The starting design was an 87-residue minibinder that laid two helices against a DUF721 domain-containing protein from Gemmatimonadota.

Target sequence: MLSGVLEDAGVLRQFERLGVLEAWPELVGERVADVTHARSVEDTTLVVEVRSSAWLMELDMMKGDFLQRVNQHAPETPMDRIVFVLAETE

Starting design: MSFKAEVSRFIRLVRRAGRAVEDDPELRRDVRRVVRRILEKHLDILQAVLEGRPIDSKEERKALRDARRDLKKAIRALERLIEEAEQ

Predicted starting complex, target first:
């Protein structure tokens, strides 16, 4: 278990934050990855930018699935939710 | 190899090393030390690279060069620790 190796909860959280950002395209698949960008982790919320407002409703309906995949990837630092936000210009 | 690819490799190596050293307290301590040093010094730059944020300032470009240098050393260290654990 990675938590037993890293031991420090701060280090584990920092590492898993990077890991989720890195893994997001693989977790959600090419279609979703093309229109999203995992922006940040705020406490236990994964914030994901969406490039097109046309995708917001569909992604919001699928977010339970995505959250489960994220938490299977990093089970020791589970996220409580995913929030999809429209990407800002520039 | 791009820096983003190097960051991805570091992340994957940490997970692999964690599994490989799970039962060896000395190797676990060594992996922990490598990871802690990288994250304490370079987390913001590694995160920016993964997010694809532009690195615009002279200070940020220096930080990126420093992080890349240290990350390469960390990758080599993790590869050695995995090899040692799997022998």
């Amino acid at each position: 278990m990675l938590s037993g190796v890293l031991e420090d909860a701060g280090v584990l959280r920092q590492f898993e934050r990077l890991g989720v950002l890195e893994a997001w395209p693989e977790l959600v698949g090419e279609r979703v990855a093309d229109v999203t960008h995992a922006r940040s982790v705020e406490d236990t919320t994964l914030v994901v930018e969406v490039r097109s407002s046309a995708w917001l409703m569909e992604l919001d309906m699928m977010k339970g699935d995505f959250l489960q995949r994220v938490n299977q990837h990093a089970p020791e630092t589970p996220m409580d939710r995913i929030v999809f936000v429209l990407a800002e210009t520039e | 190899m791009s820096f983003k690819a190097e960051v991805s490799r570091f992340i994957r190596l940490v997970r692999r090393a964690g599994r490989a050293v799970e039962d060896d307290p000395e190797l676990r301590r060594d992996v922990r030390r490598v990871v802690r040093r990288i994250l304490e010094k370079h987390l913001d730059i590694l995160q920016a690279v993964l997010e694809g944020r532009p690195i615009d300032s002279k200070e940020e470009r220096k930080a990126l060069r420093d992080a890349r240098r240290d990350l390469k050393k960390a990758i080599r260290a993790l590869e050695r620790l995995i090899e040692e654990a799997e022998q």

From the binder's first helix, I11, V14 and R15 rested against target F15, while R12 formed salt bridges with target E22 and E26. Along the second helix, L39, L43, L46, Q47 and L50 followed a largely hydrophobic strip that included target Q14, F15 and L18. Binder residues from V21 to V35 also met the target's N-terminal segment. All structures were modeled, and the effects on binding are estimates that no experiment has tested. Each mutant was compared with the parent sequence, the best design up to that point.

V31I + L43F, both in the second helix, left predicted affinity essentially unchanged. Isoleucine touched target V5 as valine had, and phenylalanine added target R17 to leucine's contacts with Q14 and L18. The extra bulk brought no net benefit, and neither swap was kept.

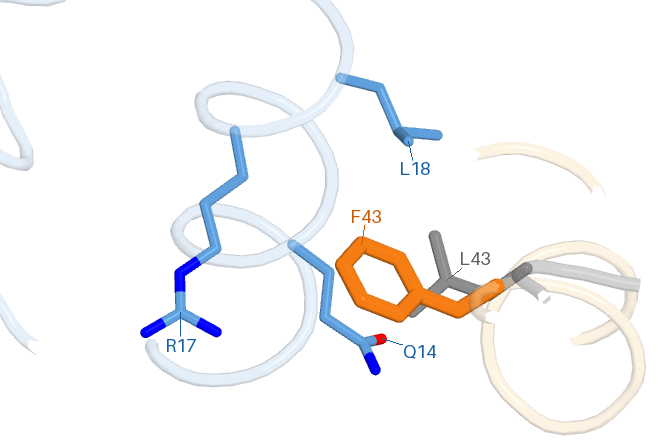
L43F beside target Q14, R17 and L18, with the old side chain gray, the new one orange and target residues blue. Only one of the repeated predictions is pictured each time, with dashes for its possible hydrogen bonds; only those that persist from model to model count as bonds in the text.

I11R + L43F, one swap in each helix, raised predicted affinity and became the parent sequence. In a shifted pose, R11 lay against target F15 and G19 and formed salt bridges with E16 and E22, while F43 met target V11, Q14, F15 and L18. Binder V7 and F10 also reached F15. Arginine's long stem and charged tip plausibly suited this hydrophobic patch edged with acids, although its contribution was not isolated.

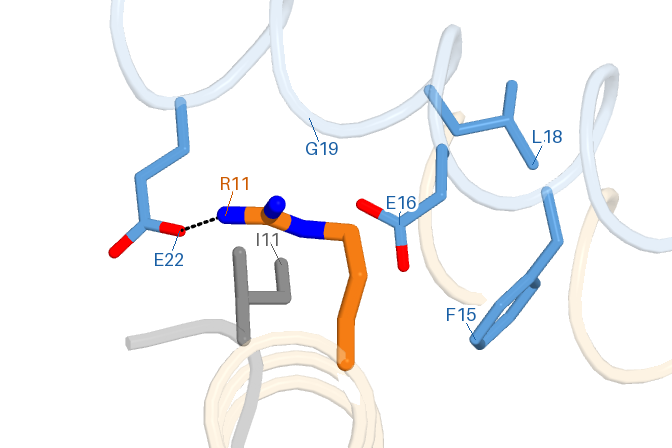
I11R with target F15, E16, G19 and E22.

Predicted affinity was far lower for E22W + V35Y, in the connecting loop and second helix. Binder E22 had made no lasting contact, and V35 had only grazed target L12. The mutant could not be placed reliably, and those sparse contacts did not explain why.

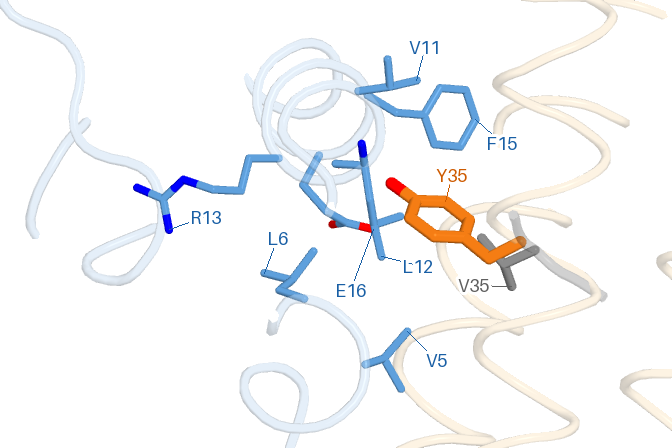
V35Y overlaid on the parent's pose, near target V11, L12 and F15.

F43Y gave lower predicted affinity. The second-helix ring still met target V11, Q14 and F15 but lost L18, and binder Q47 lost a hydrogen bond to the backbone of target V41. The added hydroxyl was probably ill suited to these mostly nonpolar surroundings, so phenylalanine stayed.

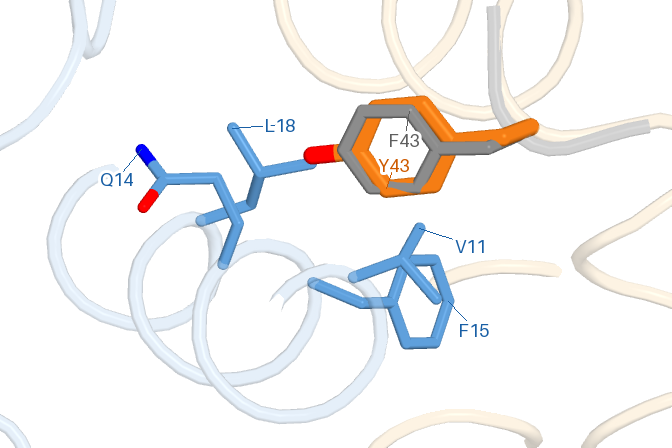
F43Y among target V11, Q14, F15 and L18.

With G18K, in the first helix, predicted affinity was higher, and the swap entered the parent sequence. Glycine had scarcely reached target M1 and V5, whereas lysine formed a salt bridge with target E16. That pairing, or lysine's greater helix propensity, may have outweighed F43's lost contact with target L18 and a new approach of binder E40 to the like-charged target D8.

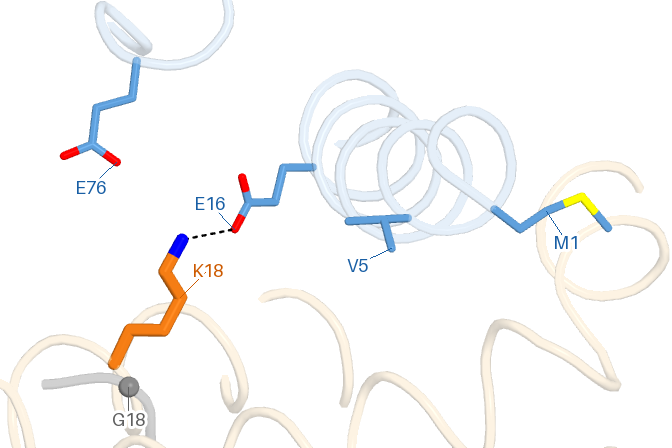
G18K with target M1, V5, E16 and E76.

M1S made no appreciable difference to predicted affinity and was not retained. Neither methionine nor serine at the binder's N-terminus had a steady partner on the target.

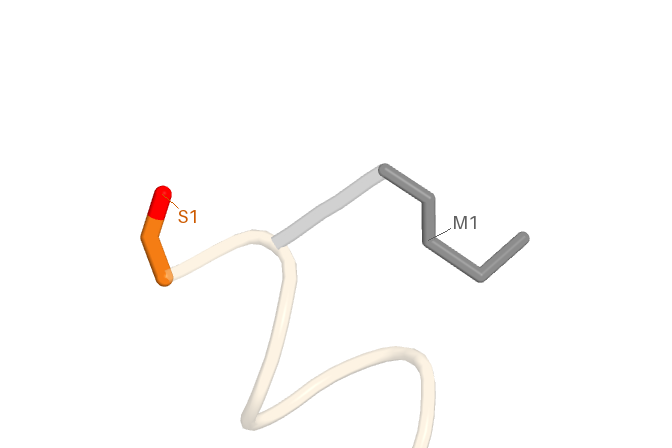
M1S, with the old binder overlaid on the new pose and no target residue near enough to draw.

L39W lowered predicted affinity sharply. This second-helix leucine had nestled against target V11, L12 and F15, and with tryptophan no dependable pose emerged. The large, rigid indole probably did not fit a space that leucine already filled.

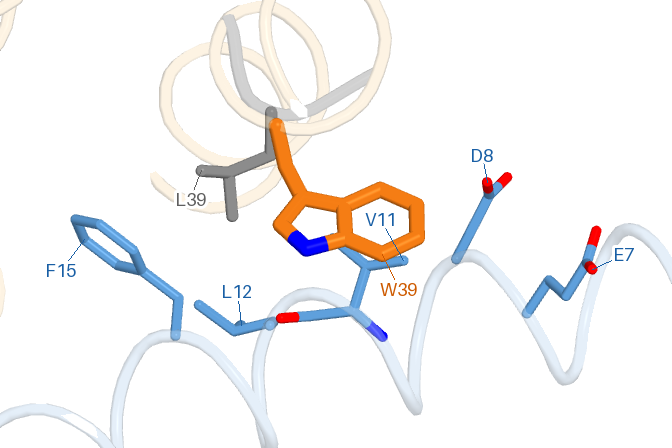
L39W overlaid on the parent's pose, against target V11, L12 and F15.

The first-helix pair V7E + R11Y also had far lower predicted affinity. Both original residues had touched target F15, and R11 had paired with target E22. The mutant's placement was uncertain, but putting an acid beside the aromatic ring and removing a salt bridge could each have been costly.

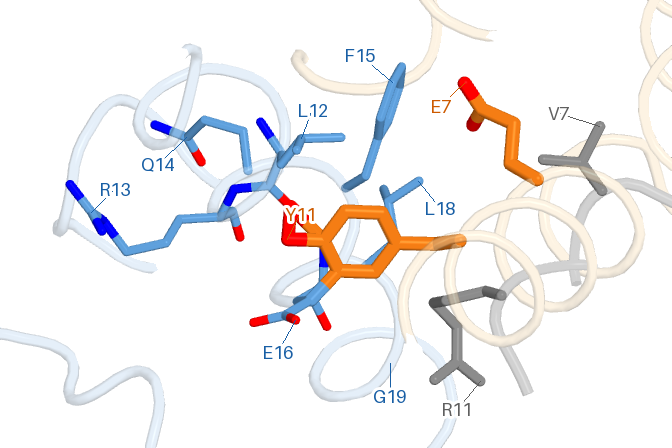
V7E + R11Y near target F15, E16, L18 and G19.

For L50F + E51V, near the end of the second helix, predicted affinity fell steeply. Both parent residues had contacted target L18, and E51 had also touched S40 and hydrogen-bonded to the backbone of V41 in a target strand. No reliable pose was found. Valine's side chain cannot form such a bond, and phenylalanine may have crowded L18.

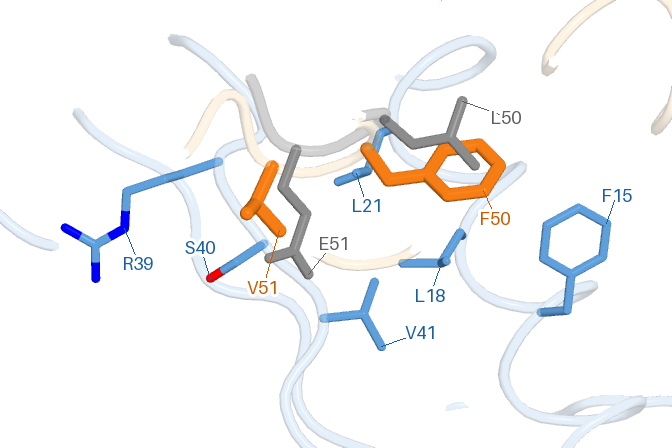
L50F + E51V overlaid on the parent's pose, near target L18, S40 and V41.

V35W + I55L produced higher predicted affinity, and both swaps were carried forward. Where valine had hardly reached target L12, the second-helix tryptophan lay against both D8 and L12. Loop position 55 stayed clear of the target, making the added surface of W35 the likelier, though unproven, cause. Binder S8 regained a hydrogen bond to target E22 from the starting design, while K18 lost its salt bridge, suggesting that this bridge was dispensable.

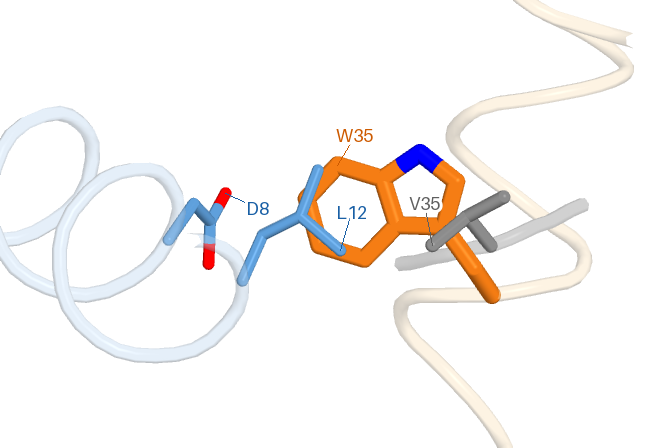
V35W beside target D8 and L12.

F10I + E51A was much lower in predicted affinity. F10, in the first helix, had leaned on target F15, and E51 had held the target strand at S40 and V41. Losing an aromatic ring and a hydrogen-bond acceptor together may explain why no convincing complex was modeled.

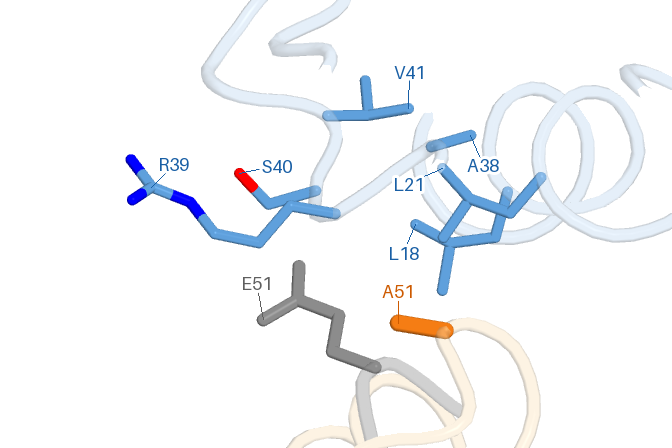
E51A near target R39, S40 and V41.

A large fall in predicted affinity accompanied R36A + L46N, both in the second helix. R36 had formed a salt bridge with target D8, and L46 had helped enclose target F15. The mutant had no trustworthy pose. Alanine removed the complementary charge and asparagine put a polar amide at a hydrophobic contact, so either could have been responsible.

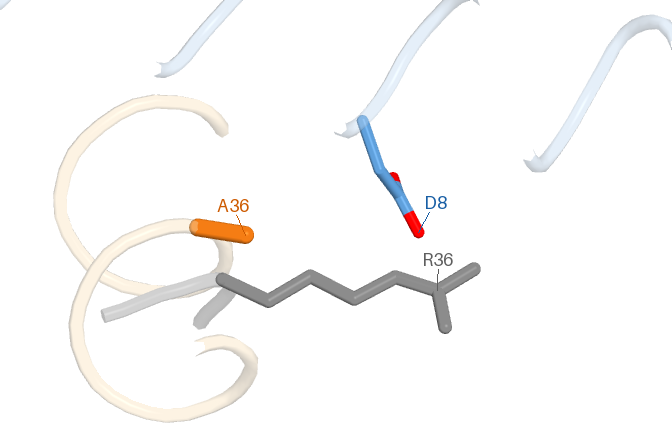
R36A overlaid on the parent's pose, next to target D8.

L50I + E51D left predicted affinity far below that of the parent sequence. Although these swaps were chemically conservative, the model could not settle on a pose. Isoleucine's branching may have spoiled the fit to target L18, and aspartate, one carbon shorter than glutamate, may have fallen short of the target's V41 backbone.

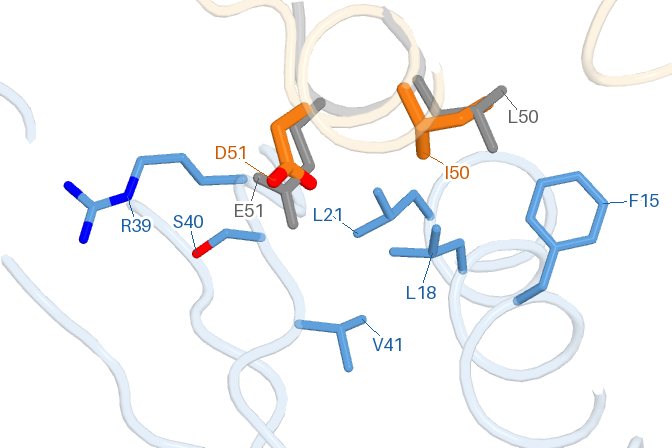
L50I + E51D overlaid on the parent's pose, near target L18, S40 and V41.

Combining R11Y + L50F made predicted affinity much lower. In a shifted pose, Y11 hydrogen-bonded to the backbone of target F15 and touched L18, G19 and E22, while F50 extended from target L18 to L21, E22 and H37. However, position 11 lost its salt bridge, binder V7 and F10 left target F15, and binder K18 left L12. The new contacts apparently did not compensate for the arrangement they displaced.

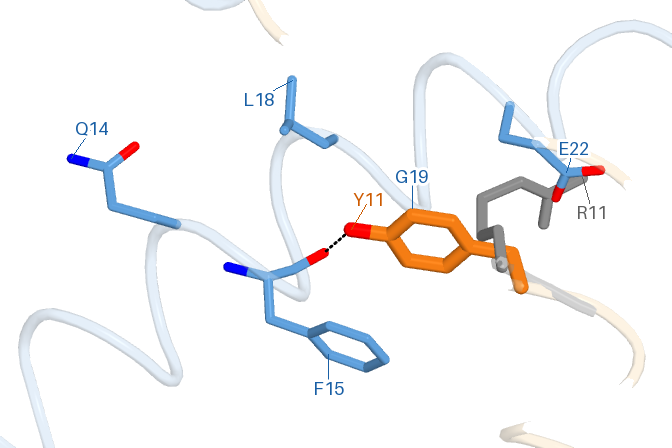
R11Y near target F15, L18, G19 and E22, with the old binder overlaid on the new pose.

Predicted affinity was likewise far lower with F10W + L39Y. Tryptophan only brushed target F15, which phenylalanine had contacted firmly, while tyrosine kept leucine's neighbors, target V11, L12 and F15. Binder R36 lost its close fit to target D8, and Q47 its hydrogen bond to V41. The larger side chains may have pushed the surfaces out of register.

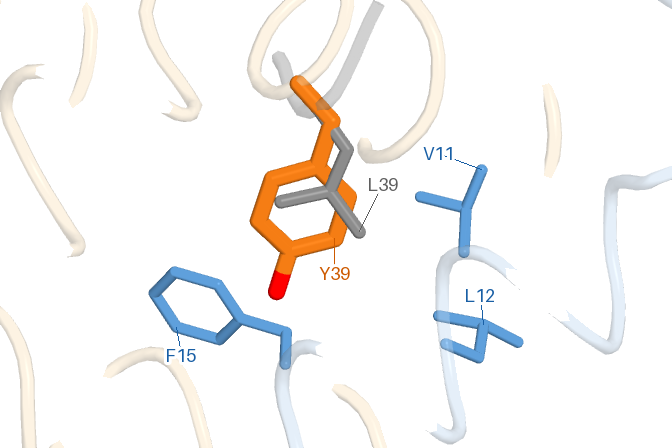
L39Y against target V11, L12 and F15.

F10Y + E51K caused a steep drop in predicted affinity, and its position on the target was unresolved. Tyrosine added a hydroxyl to the ring that had met target F15. Lysine could not replace glutamate as a hydrogen-bond acceptor at target V41, and may also have been repelled by nearby target R39.

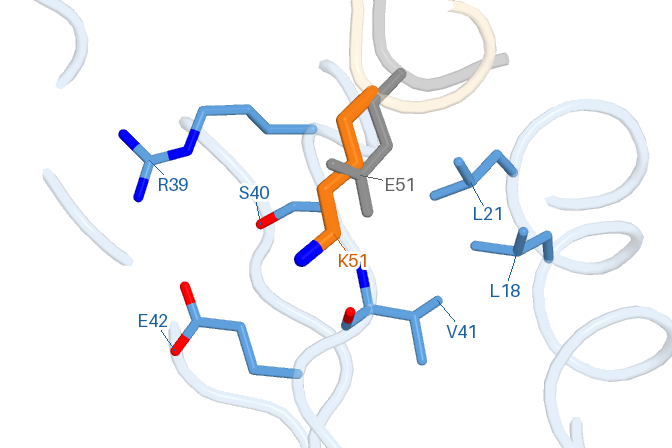
E51K overlaid on the parent's pose, near target R39, S40 and V41.

V7R + W35K, one swap in each helix, gave far lower predicted affinity. Charged side chains replaced valine's contact with target F15 and tryptophan's with D8 and L12, and no credible pose remained. Despite the acidic residues nearby, these positions seemed to need nonpolar surface.

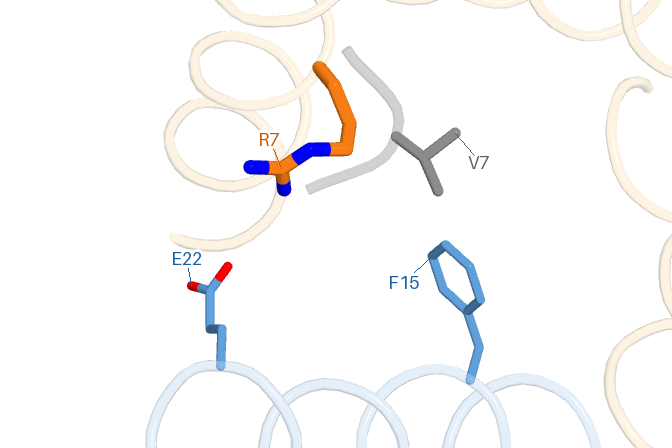
V7R overlaid on the parent's pose, near target F15 and E22.

The best design overall therefore carried I11R + G18K + V35W + L43F + I55L. Its interface was modeled with confidence, and its predicted affinity was far higher than that of the starting design.

Final design: MSFKAEVSRFRRLVRRAKRAVEDDPELRRDVRRVWRRILEKHFDILQAVLEGRPLDSKEERKALRDARRDLKKAIRALERLIEEAEQ

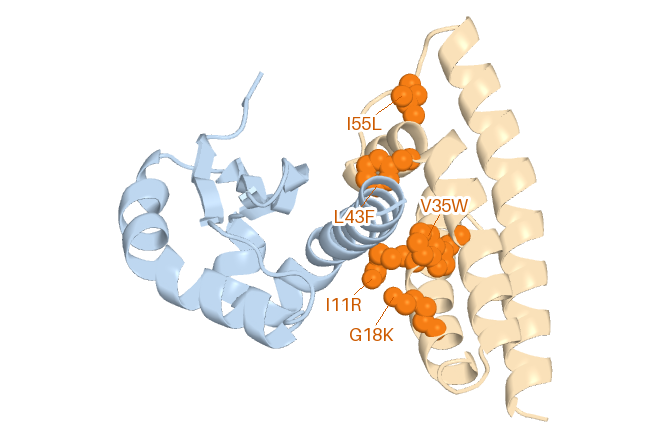
The final complex, with the target pale blue, the binder pale orange and side chains that differ from the start shown as orange spheres.

Taken together, the predictions favored enclosing target F15 with binder V7, F10, L39, F43, L46 and the stem of R11. On either side, they favored a broad tryptophan at 35 against target L12, with K18 alongside, and leucine at 50 against target L18. Around this hydrophobic center, the preferred design paired R11 and R12 with target E22 and R36 with target D8, while Q47 and E51 hydrogen-bonded to the backbone of target V41.

Single swaps argued against tryptophan at 39 and tyrosine at 43. Paired swaps, whose individual effects remained uncertain, argued against charge at 7 or 35, polarity at 46, loss of arginine at 11 or 36, and the replacements tried for F10, L50 and E51. The predictions thus favored closely fitted nonpolar side chains at the center and long, complementary polar ones at the rim, rather than added bulk at sites already filled.